Redesigning the contact surface of a two-helix minibinder for a MoaD/ThiS family protein

The target was a MoaD/ThiS family protein from Lutispora, possibly one domain of a longer chain. Proteins of this family are small sulfur carriers with a ubiquitin-like fold.

Target sequence: MVKVRFFGMIRMKIKESSLEIEADSVSELLKKLPMMFAEIAPADLKNCIIYVNGTDIVKLKLYGTALKEGDEVQVFSPVAGG

The starting design was a 65-residue minibinder.

Starting sequence: SEEEALEEAMAVEFLAYLVLKQGMPVRTALSAMGRYLLQQGVSPRRVRRSMRRIRRGLRRALAAQ

In the model of this design, helix 1 of the binder supplied most of the interface. Near its start, Leu6, Glu7 and Met10 rested on the target's Val79. In its middle, Phe14 lay against a greasy patch of the target formed by Phe7, Ile49, Tyr51 and Phe76, while Glu13 formed a salt bridge with the target's Arg11. Tyr17 hydrogen-bonded to the target's Arg5 and Glu72. Further along, Leu18 met Tyr51, and Gln22 reached Gly54 and Glu72. From helix 2, Tyr36 touched Ile49 and Pro78. Nothing here was measured at the bench: the structures were computed, and each effect was judged from how a structure prediction model rated the interface.

1. The first step was Q22W, near the end of helix 1. Incorporating Q22W was predicted to boost affinity, and the change was kept. Gln22 had hydrogen-bonded to the backbone of the target's Gly54 and to Glu72, and had packed against Gly54 and Gln74. Trp22 kept the bond to Glu72 and lay against Asn53, Gly54 and Glu72. The larger aromatic surface probably outweighed the lost hydrogen bond.

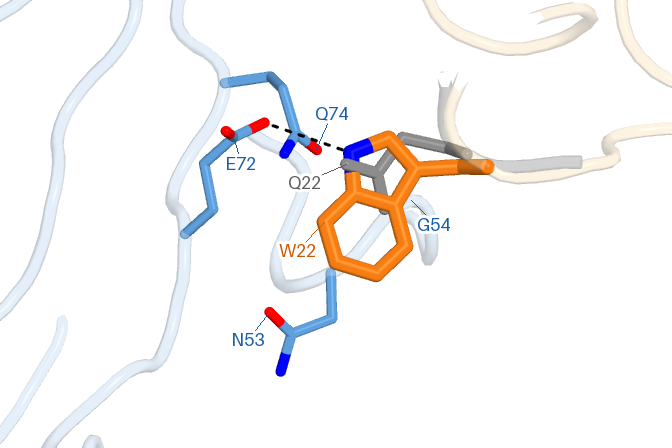
Close-up of Q22W, with the old side chain in gray, the new one in orange and target residues Asn53, Gly54, Glu72 and Gln74 in blue. Here and below, any dashes link polar atoms that lie close in one sampled model; the text counts only contacts that most of the models share.

2. The next step was M33W, on helix 2. The M33W variant, set against the running best, was predicted to be a stronger binder, and it became the new running best. Both Met33 and Trp33 packed on the target's Phe76. Elsewhere, the binder's Glu7 gained contact with Pro78, while Tyr36 lost its hydrogen bond to the backbone of Asn47. A broader aromatic face against Phe76 may explain the gain.

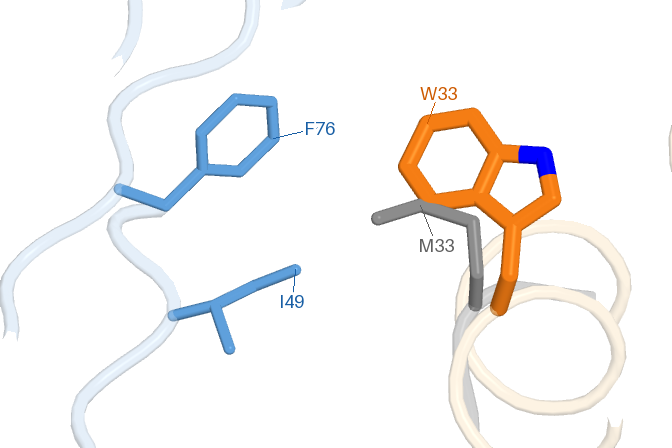
Close-up of M33W beside target residues Ile49 and Phe76.

3. Two changes on helix 2 came together, A32R and Y36H. Adding them to the binder was expected to make binding tighter, and both were carried forward. Ala32 had hardly met the target's Tyr51; Arg32 packed on Ile49 and formed a salt bridge with Asp56. His36 kept Tyr36's contacts with Ile49 and Pro78. The new charge pairing is a plausible source of the gain, but the two changes were not separated.

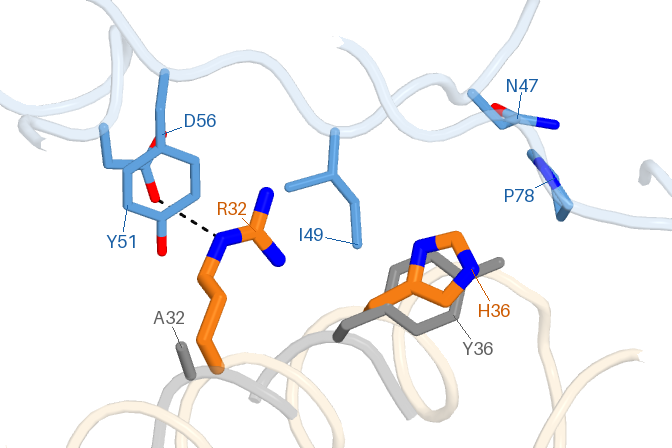
Close-up of Y36H and A32R beside target residues Asn47, Ile49, Tyr51, Asp56 and Pro78.

4. This step tested F14K, in the middle of helix 1. When F14K was applied, contact with the target was predicted to weaken greatly, so Phe14 was retained. Phe14 had packed on Phe7, Ile49, Tyr51 and Phe76. The model placed the lysine variant too uncertainly for its contacts to be read. A positive charge is likely to be poorly suited to so greasy a patch.

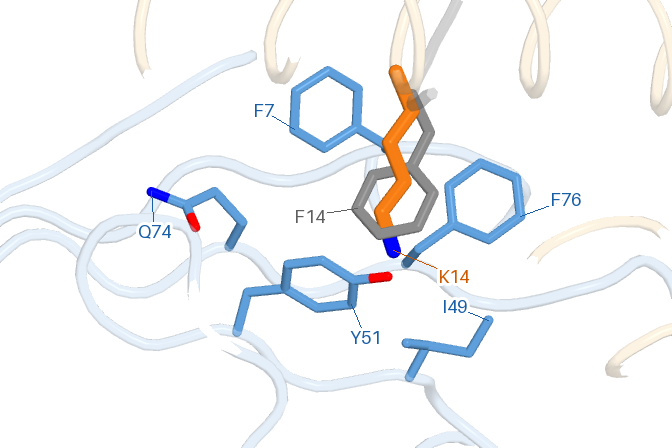
Close-up of F14K beside target residues Phe7, Ile49, Tyr51, Gln74 and Phe76.

5. W22Q returned position 22 to its original residue. Incorporating W22Q was predicted to reduce affinity sharply, and Trp22 stayed. Gln22 regained its hydrogen bond to the backbone of Gly54, kept one to Glu72, and packed on Asn53, Gly54 and Gln74. Elsewhere, Ala11 lost Phe76, Glu13 lost Phe7 and His36 lost Pro78. An extra hydrogen bond apparently could not replace the tryptophan's aromatic bulk.

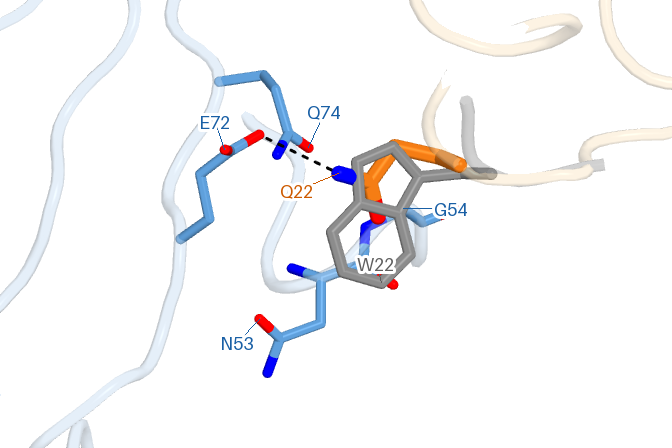
Close-up of W22Q beside target residues Asn53, Gly54, Glu72 and Gln74.

6. Y17E on helix 1 was combined with R32K on helix 2. The Y17E, R32K variant, set against the running best, was predicted to be a much weaker binder, and neither change was kept. Tyr17 had hydrogen-bonded to Arg5 and Glu72; Glu17 formed a salt bridge with Arg5 but sat close to the like-charged Glu72. Lys32 lost Arg32's salt bridge with Asp56 and lay near the target's Lys59. Repulsion between like charges may have contributed at either site, but the shares cannot be divided.

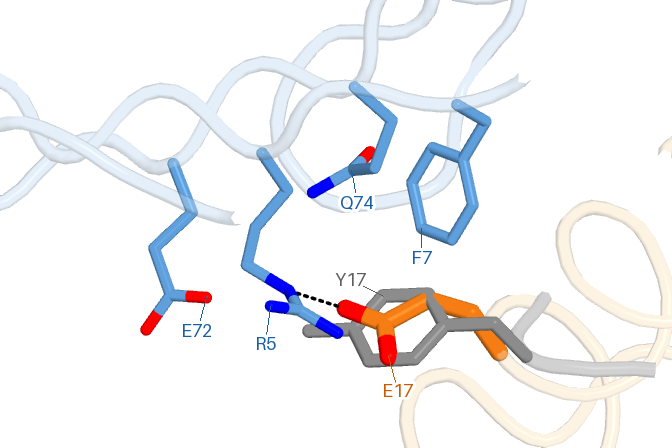
Close-up of Y17E beside target residues Arg5, Phe7, Glu72 and Gln74.

7. Position 14 was revisited with F14N. Adding F14N to the binder was expected to make binding much weaker, and Phe14 again remained. Asn14 still touched Phe7 and Phe76 and gained a hydrogen bond to Gln74, but it lost Ile49 and Tyr51. A small polar side chain probably fills this greasy patch poorly.

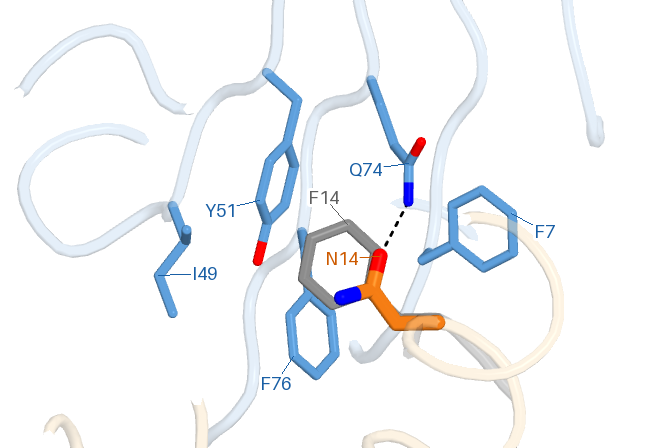
Close-up of F14N beside target residues Phe7, Ile49, Tyr51, Gln74 and Phe76.

8. R32I and W33Y altered neighboring residues of helix 2. When they were applied together, contact with the target was predicted to weaken greatly, and the running best was unchanged. Ile32 packed on Ile49 and Tyr51 but gave up the salt bridge with Asp56. Tyr33 held no steady contact, whereas Trp33 had covered Ile49 and Phe76. Either loss could matter, and the pairing hides which did.

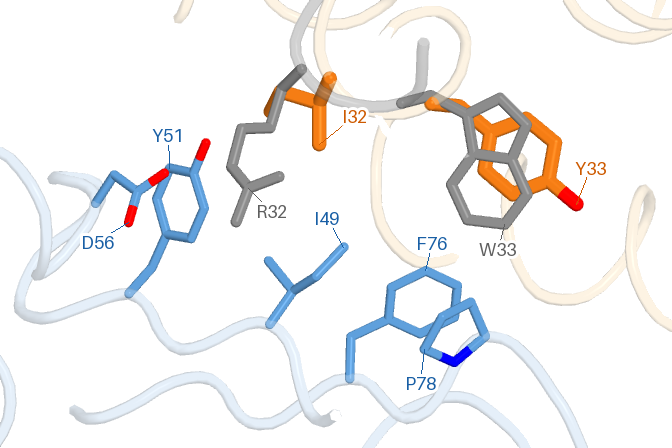
Close-up of R32I and W33Y beside target residues Ile49, Tyr51, Asp56, Phe76 and Pro78.

9. E13Q made a charged residue of helix 1 neutral. Incorporating E13Q was predicted to reduce affinity, though less severely than the asparagine at position 14, and Glu13 was kept. Glu13 had paired with the target's Arg11 and packed on Phe7; Gln13 lost the salt bridge and only grazed Phe7. The missing negative charge is the likeliest reason.

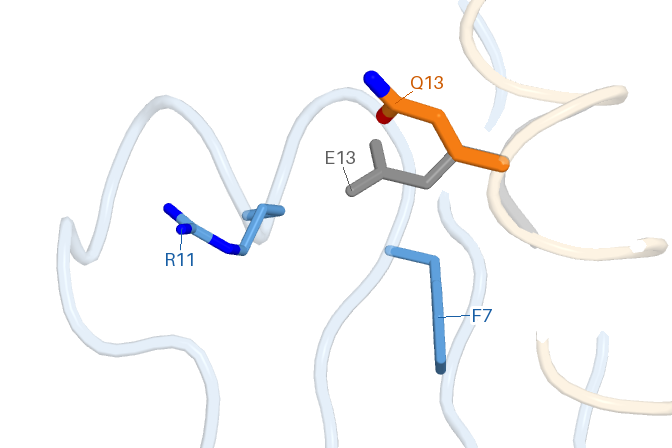
Close-up of E13Q beside target residues Phe7 and Arg11.

10. M10F and F14Y were introduced together on helix 1. The M10F, F14Y variant, set against the running best, was predicted to be a much weaker binder, and both changes were dropped. Phe10 touched more of the target than Met10 had, reaching Gly8, Met9, Met12, Phe76 and Val79. Tyr14 kept all four of Phe14's partners. Ala11 lost Phe76 and His36 lost Pro78, but these contacts do not readily explain so large a drop.

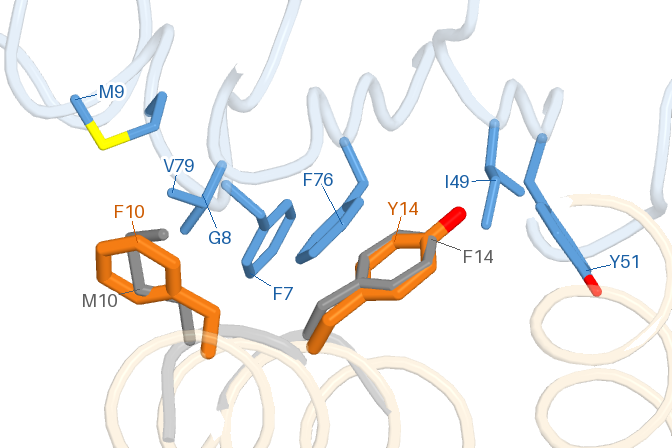
Close-up of F14Y and M10F beside target residues Phe7, Gly8, Met9, Ile49, Tyr51, Phe76 and Val79.

11. F14A trimmed the same central side chain. Adding F14A to the binder was expected to make binding much weaker, and Phe14 was retained. Ala14 still met Phe7 and Phe76 but no longer Ile49 or Tyr51. Being greasy was apparently not enough here; the side chain probably also needs size.

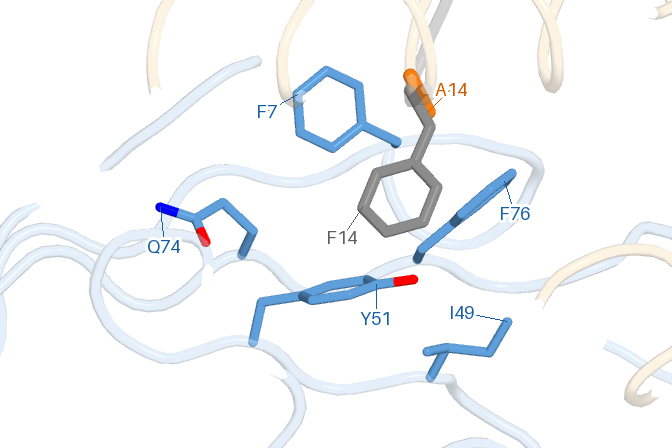
Close-up of F14A beside target residues Phe7, Ile49, Tyr51, Gln74 and Phe76.

12. Q40R lay toward the end of helix 2. When Q40R was applied, contact with the target was predicted to strengthen, and the variant became the running best. Yet Gln40 had packed on and hydrogen-bonded to the target's Asn47, while Arg40 only brushed Asn47, Pro78 and Ala80. The contacts leave this gain unexplained.

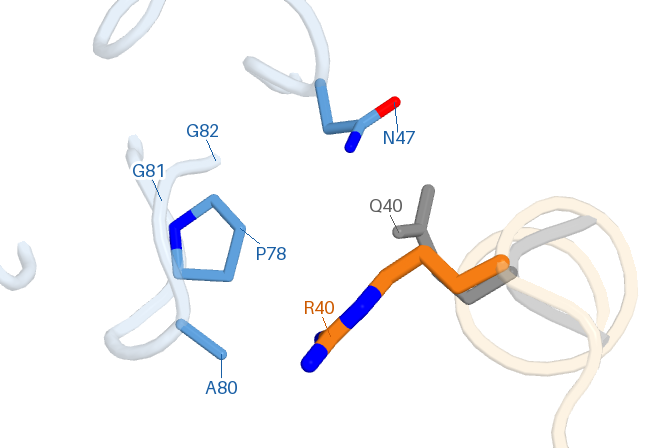
Close-up of Q40R beside target residues Asn47, Pro78, Ala80, Gly81 and Gly82.

13. F14V and Y17H changed two central residues of helix 1. Incorporating them was predicted to reduce affinity sharply, and neither was kept. Val14 touched Phe7 and Phe76 but lost Ile49 and Tyr51. His17 kept a hydrogen bond to Glu72 but lost the one to Arg5. Both replacements are smaller, which may have left the patch less well covered, although their effects were not separated.

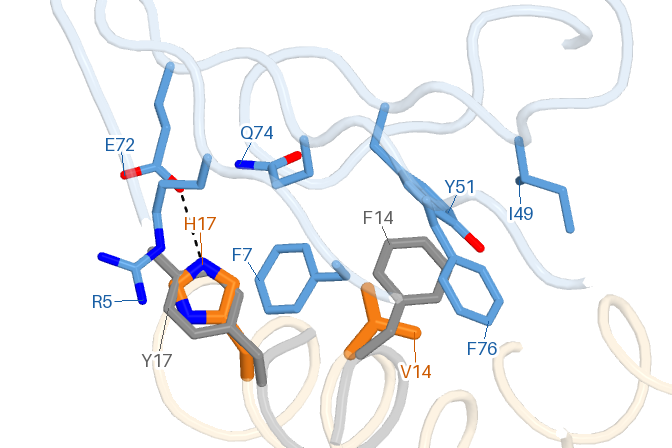
Close-up of Y17H and F14V beside target residues Arg5, Phe7, Ile49, Tyr51, Glu72, Gln74 and Phe76.

14. L6N on helix 1 was paired with R32V on helix 2. The L6N, R32V variant, set against the running best, was predicted to be a weaker binder, and it was set aside. Asn6 lost Leu6's contact with the target's Val79. Val32 hardly met Tyr51 and lacked the salt bridge with Asp56. Lost greasy contact and lost charge pairing are both possible causes.

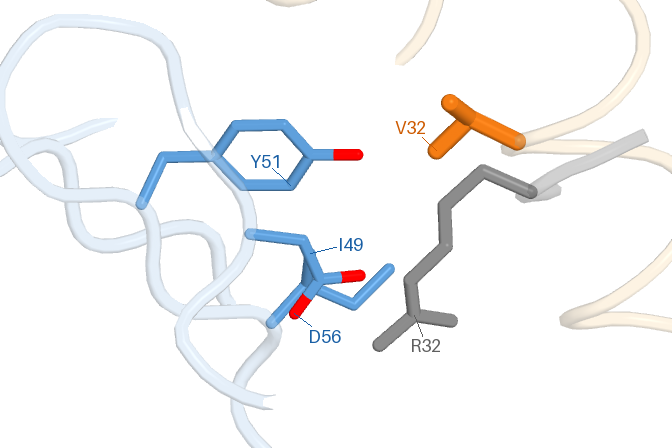
Close-up of R32V beside target residues Ile49, Tyr51 and Asp56.

15. L18A shortened a side chain facing the target's Tyr51 and Gln74. Adding L18A to the binder was expected to make binding much weaker, so Leu18 stayed. Ala18 still touched Tyr51 but lost Gln74, even as the backbone of Phe14 gained a hydrogen bond to Gln74. Alanine is probably too small here.

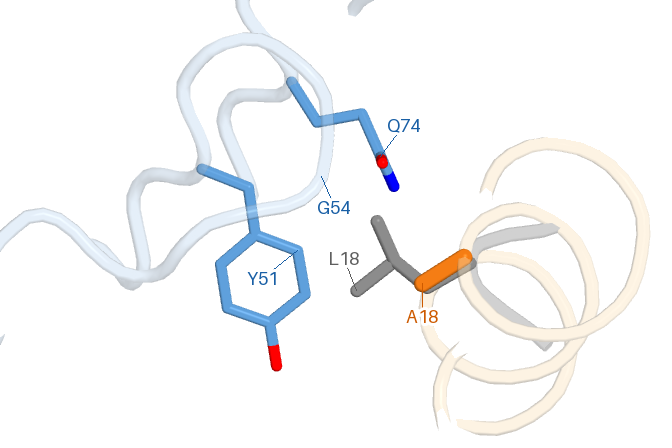
Close-up of L18A beside target residues Tyr51, Gly54 and Gln74.

16. E3I was placed near the start of helix 1. When E3I was applied, contact with the target was predicted to persist essentially unchanged, and Glu3 was left in place. Both Glu3 and Ile3 packed on the target's Val79, though Leu6 lost its own contact there. This edge position seems tolerant of the swap.

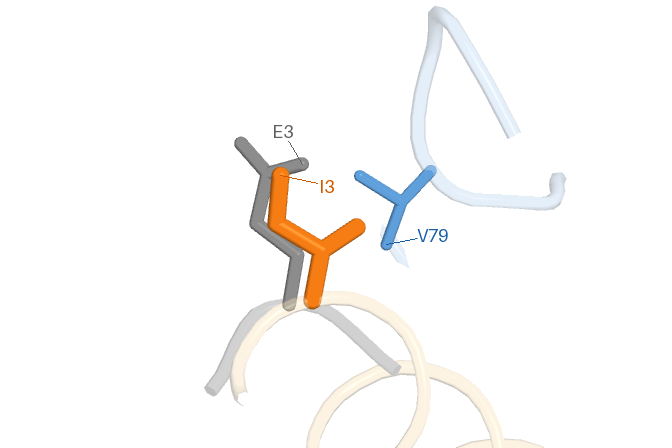
Close-up of E3I beside target residue Val79.

17. L18F enlarged the side chain at position 18. Incorporating L18F was predicted to reduce affinity sharply, and Leu18 was kept. Phe18 held Tyr51 and Gln74 and added Gly54, yet Ala11 lost Phe76, Glu13 lost Phe7 and Tyr17 lost its packing on Glu72. The extra bulk may have disturbed these neighbors.

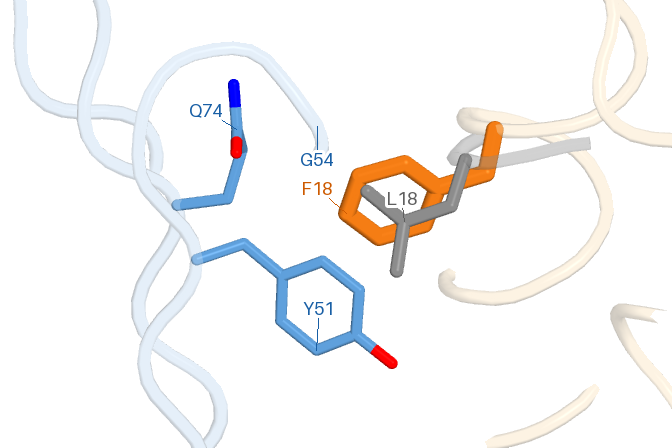
Close-up of L18F beside target residues Tyr51, Gly54 and Gln74.

18. L18I was combined with M24Y, in the loop after helix 1. The L18I, M24Y variant, set against the running best, was predicted to be a much weaker binder, and both changes were rejected. Ile18 still packed on Tyr51 and Gln74, and Tyr24 on Tyr51. Glu13 lost Phe7 and Tyr17 lost its packing on Glu72, but the contacts give no clear reason for the size of the drop.

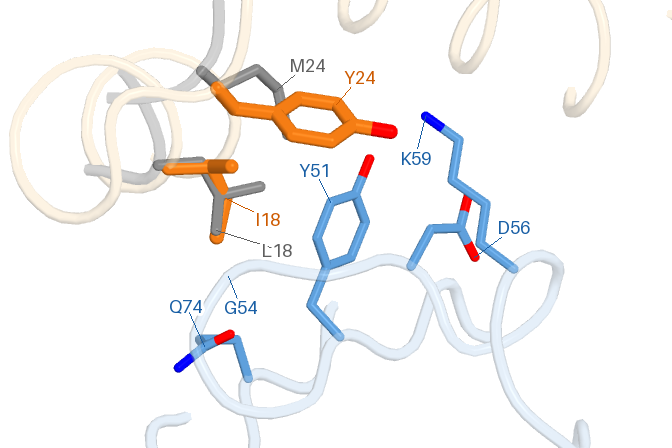
Close-up of L18I and M24Y beside target residues Tyr51, Gly54, Asp56, Lys59 and Gln74.

19. E7R reversed a charge near the start of helix 1. Adding E7R to the binder was expected to make binding much weaker, and Glu7 remained. Glu7 had packed on Pro78 and Val79 and hydrogen-bonded to the backbone of Val79; Arg7 only skimmed Pro78. Glu3 and Leu6 also lost Val79. Loss of that hydrogen bond probably loosened this end of the helix.

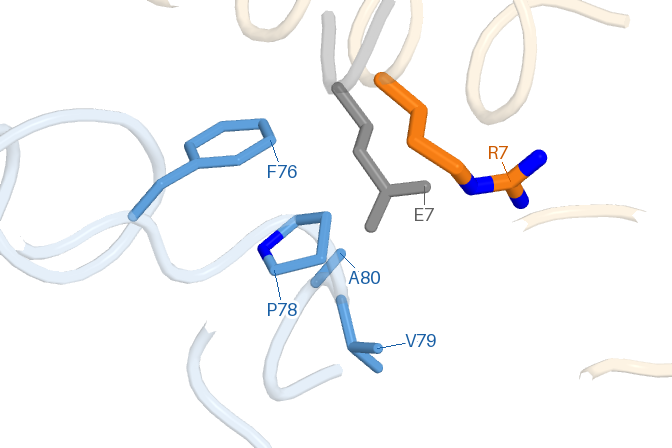
Close-up of E7R beside target residues Phe76, Pro78, Val79 and Ala80.

The overall best was therefore the design from step 12, carrying Q22W, A32R, M33W, Y36H and Q40R. It was predicted to bind far better than the starting design.

Final sequence: SEEEALEEAMAVEFLAYLVLKWGMPVRTALSRWGRHLLQRGVSPRRVRRSMRRIRRGLRRALAAQ

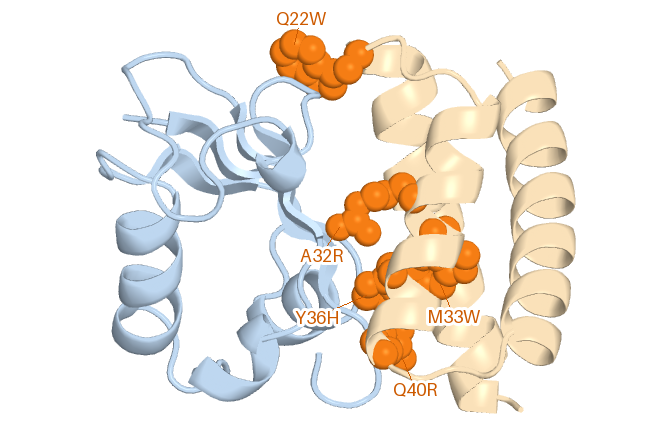
The whole final complex, with the target in pale blue, the binder in pale orange and the side chains that differ from the start as orange spheres.

What this target wants from a binder

The predictions favor a large, greasy aromatic at position 14, against the target's Phe7, Ile49, Tyr51 and Phe76. Lysine, asparagine and alanine each failed there alone; valine and tyrosine failed only in combinations, so their own effects are less certain. Position 18 favors leucine, since alanine and phenylalanine were both predicted to be worse; isoleucine was tried only alongside another change. Tryptophan is favored over glutamine at position 22, beside Gly54 and Glu72, and over methionine at position 33, against Phe76.

Around this core, the predictions favor acids at two positions: Glu13 to pair with Arg11, and Glu7 to hold the backbone of Val79. Tyr17 and Arg32 appear well matched to Arg5 and Glu72, and to Asp56, respectively, but their replacements were always tested in pairs. The same doubt covers Leu6 and His36. Position 3 tolerated isoleucine, and the benefit of Arg40 lacks a clear explanation. The main things to avoid are charged, polar or undersized side chains at position 14, a poorly sized one at position 18, and the loss of the acids at positions 7 and 13. Added contacts or hydrogen bonds alone did not guarantee a better prediction.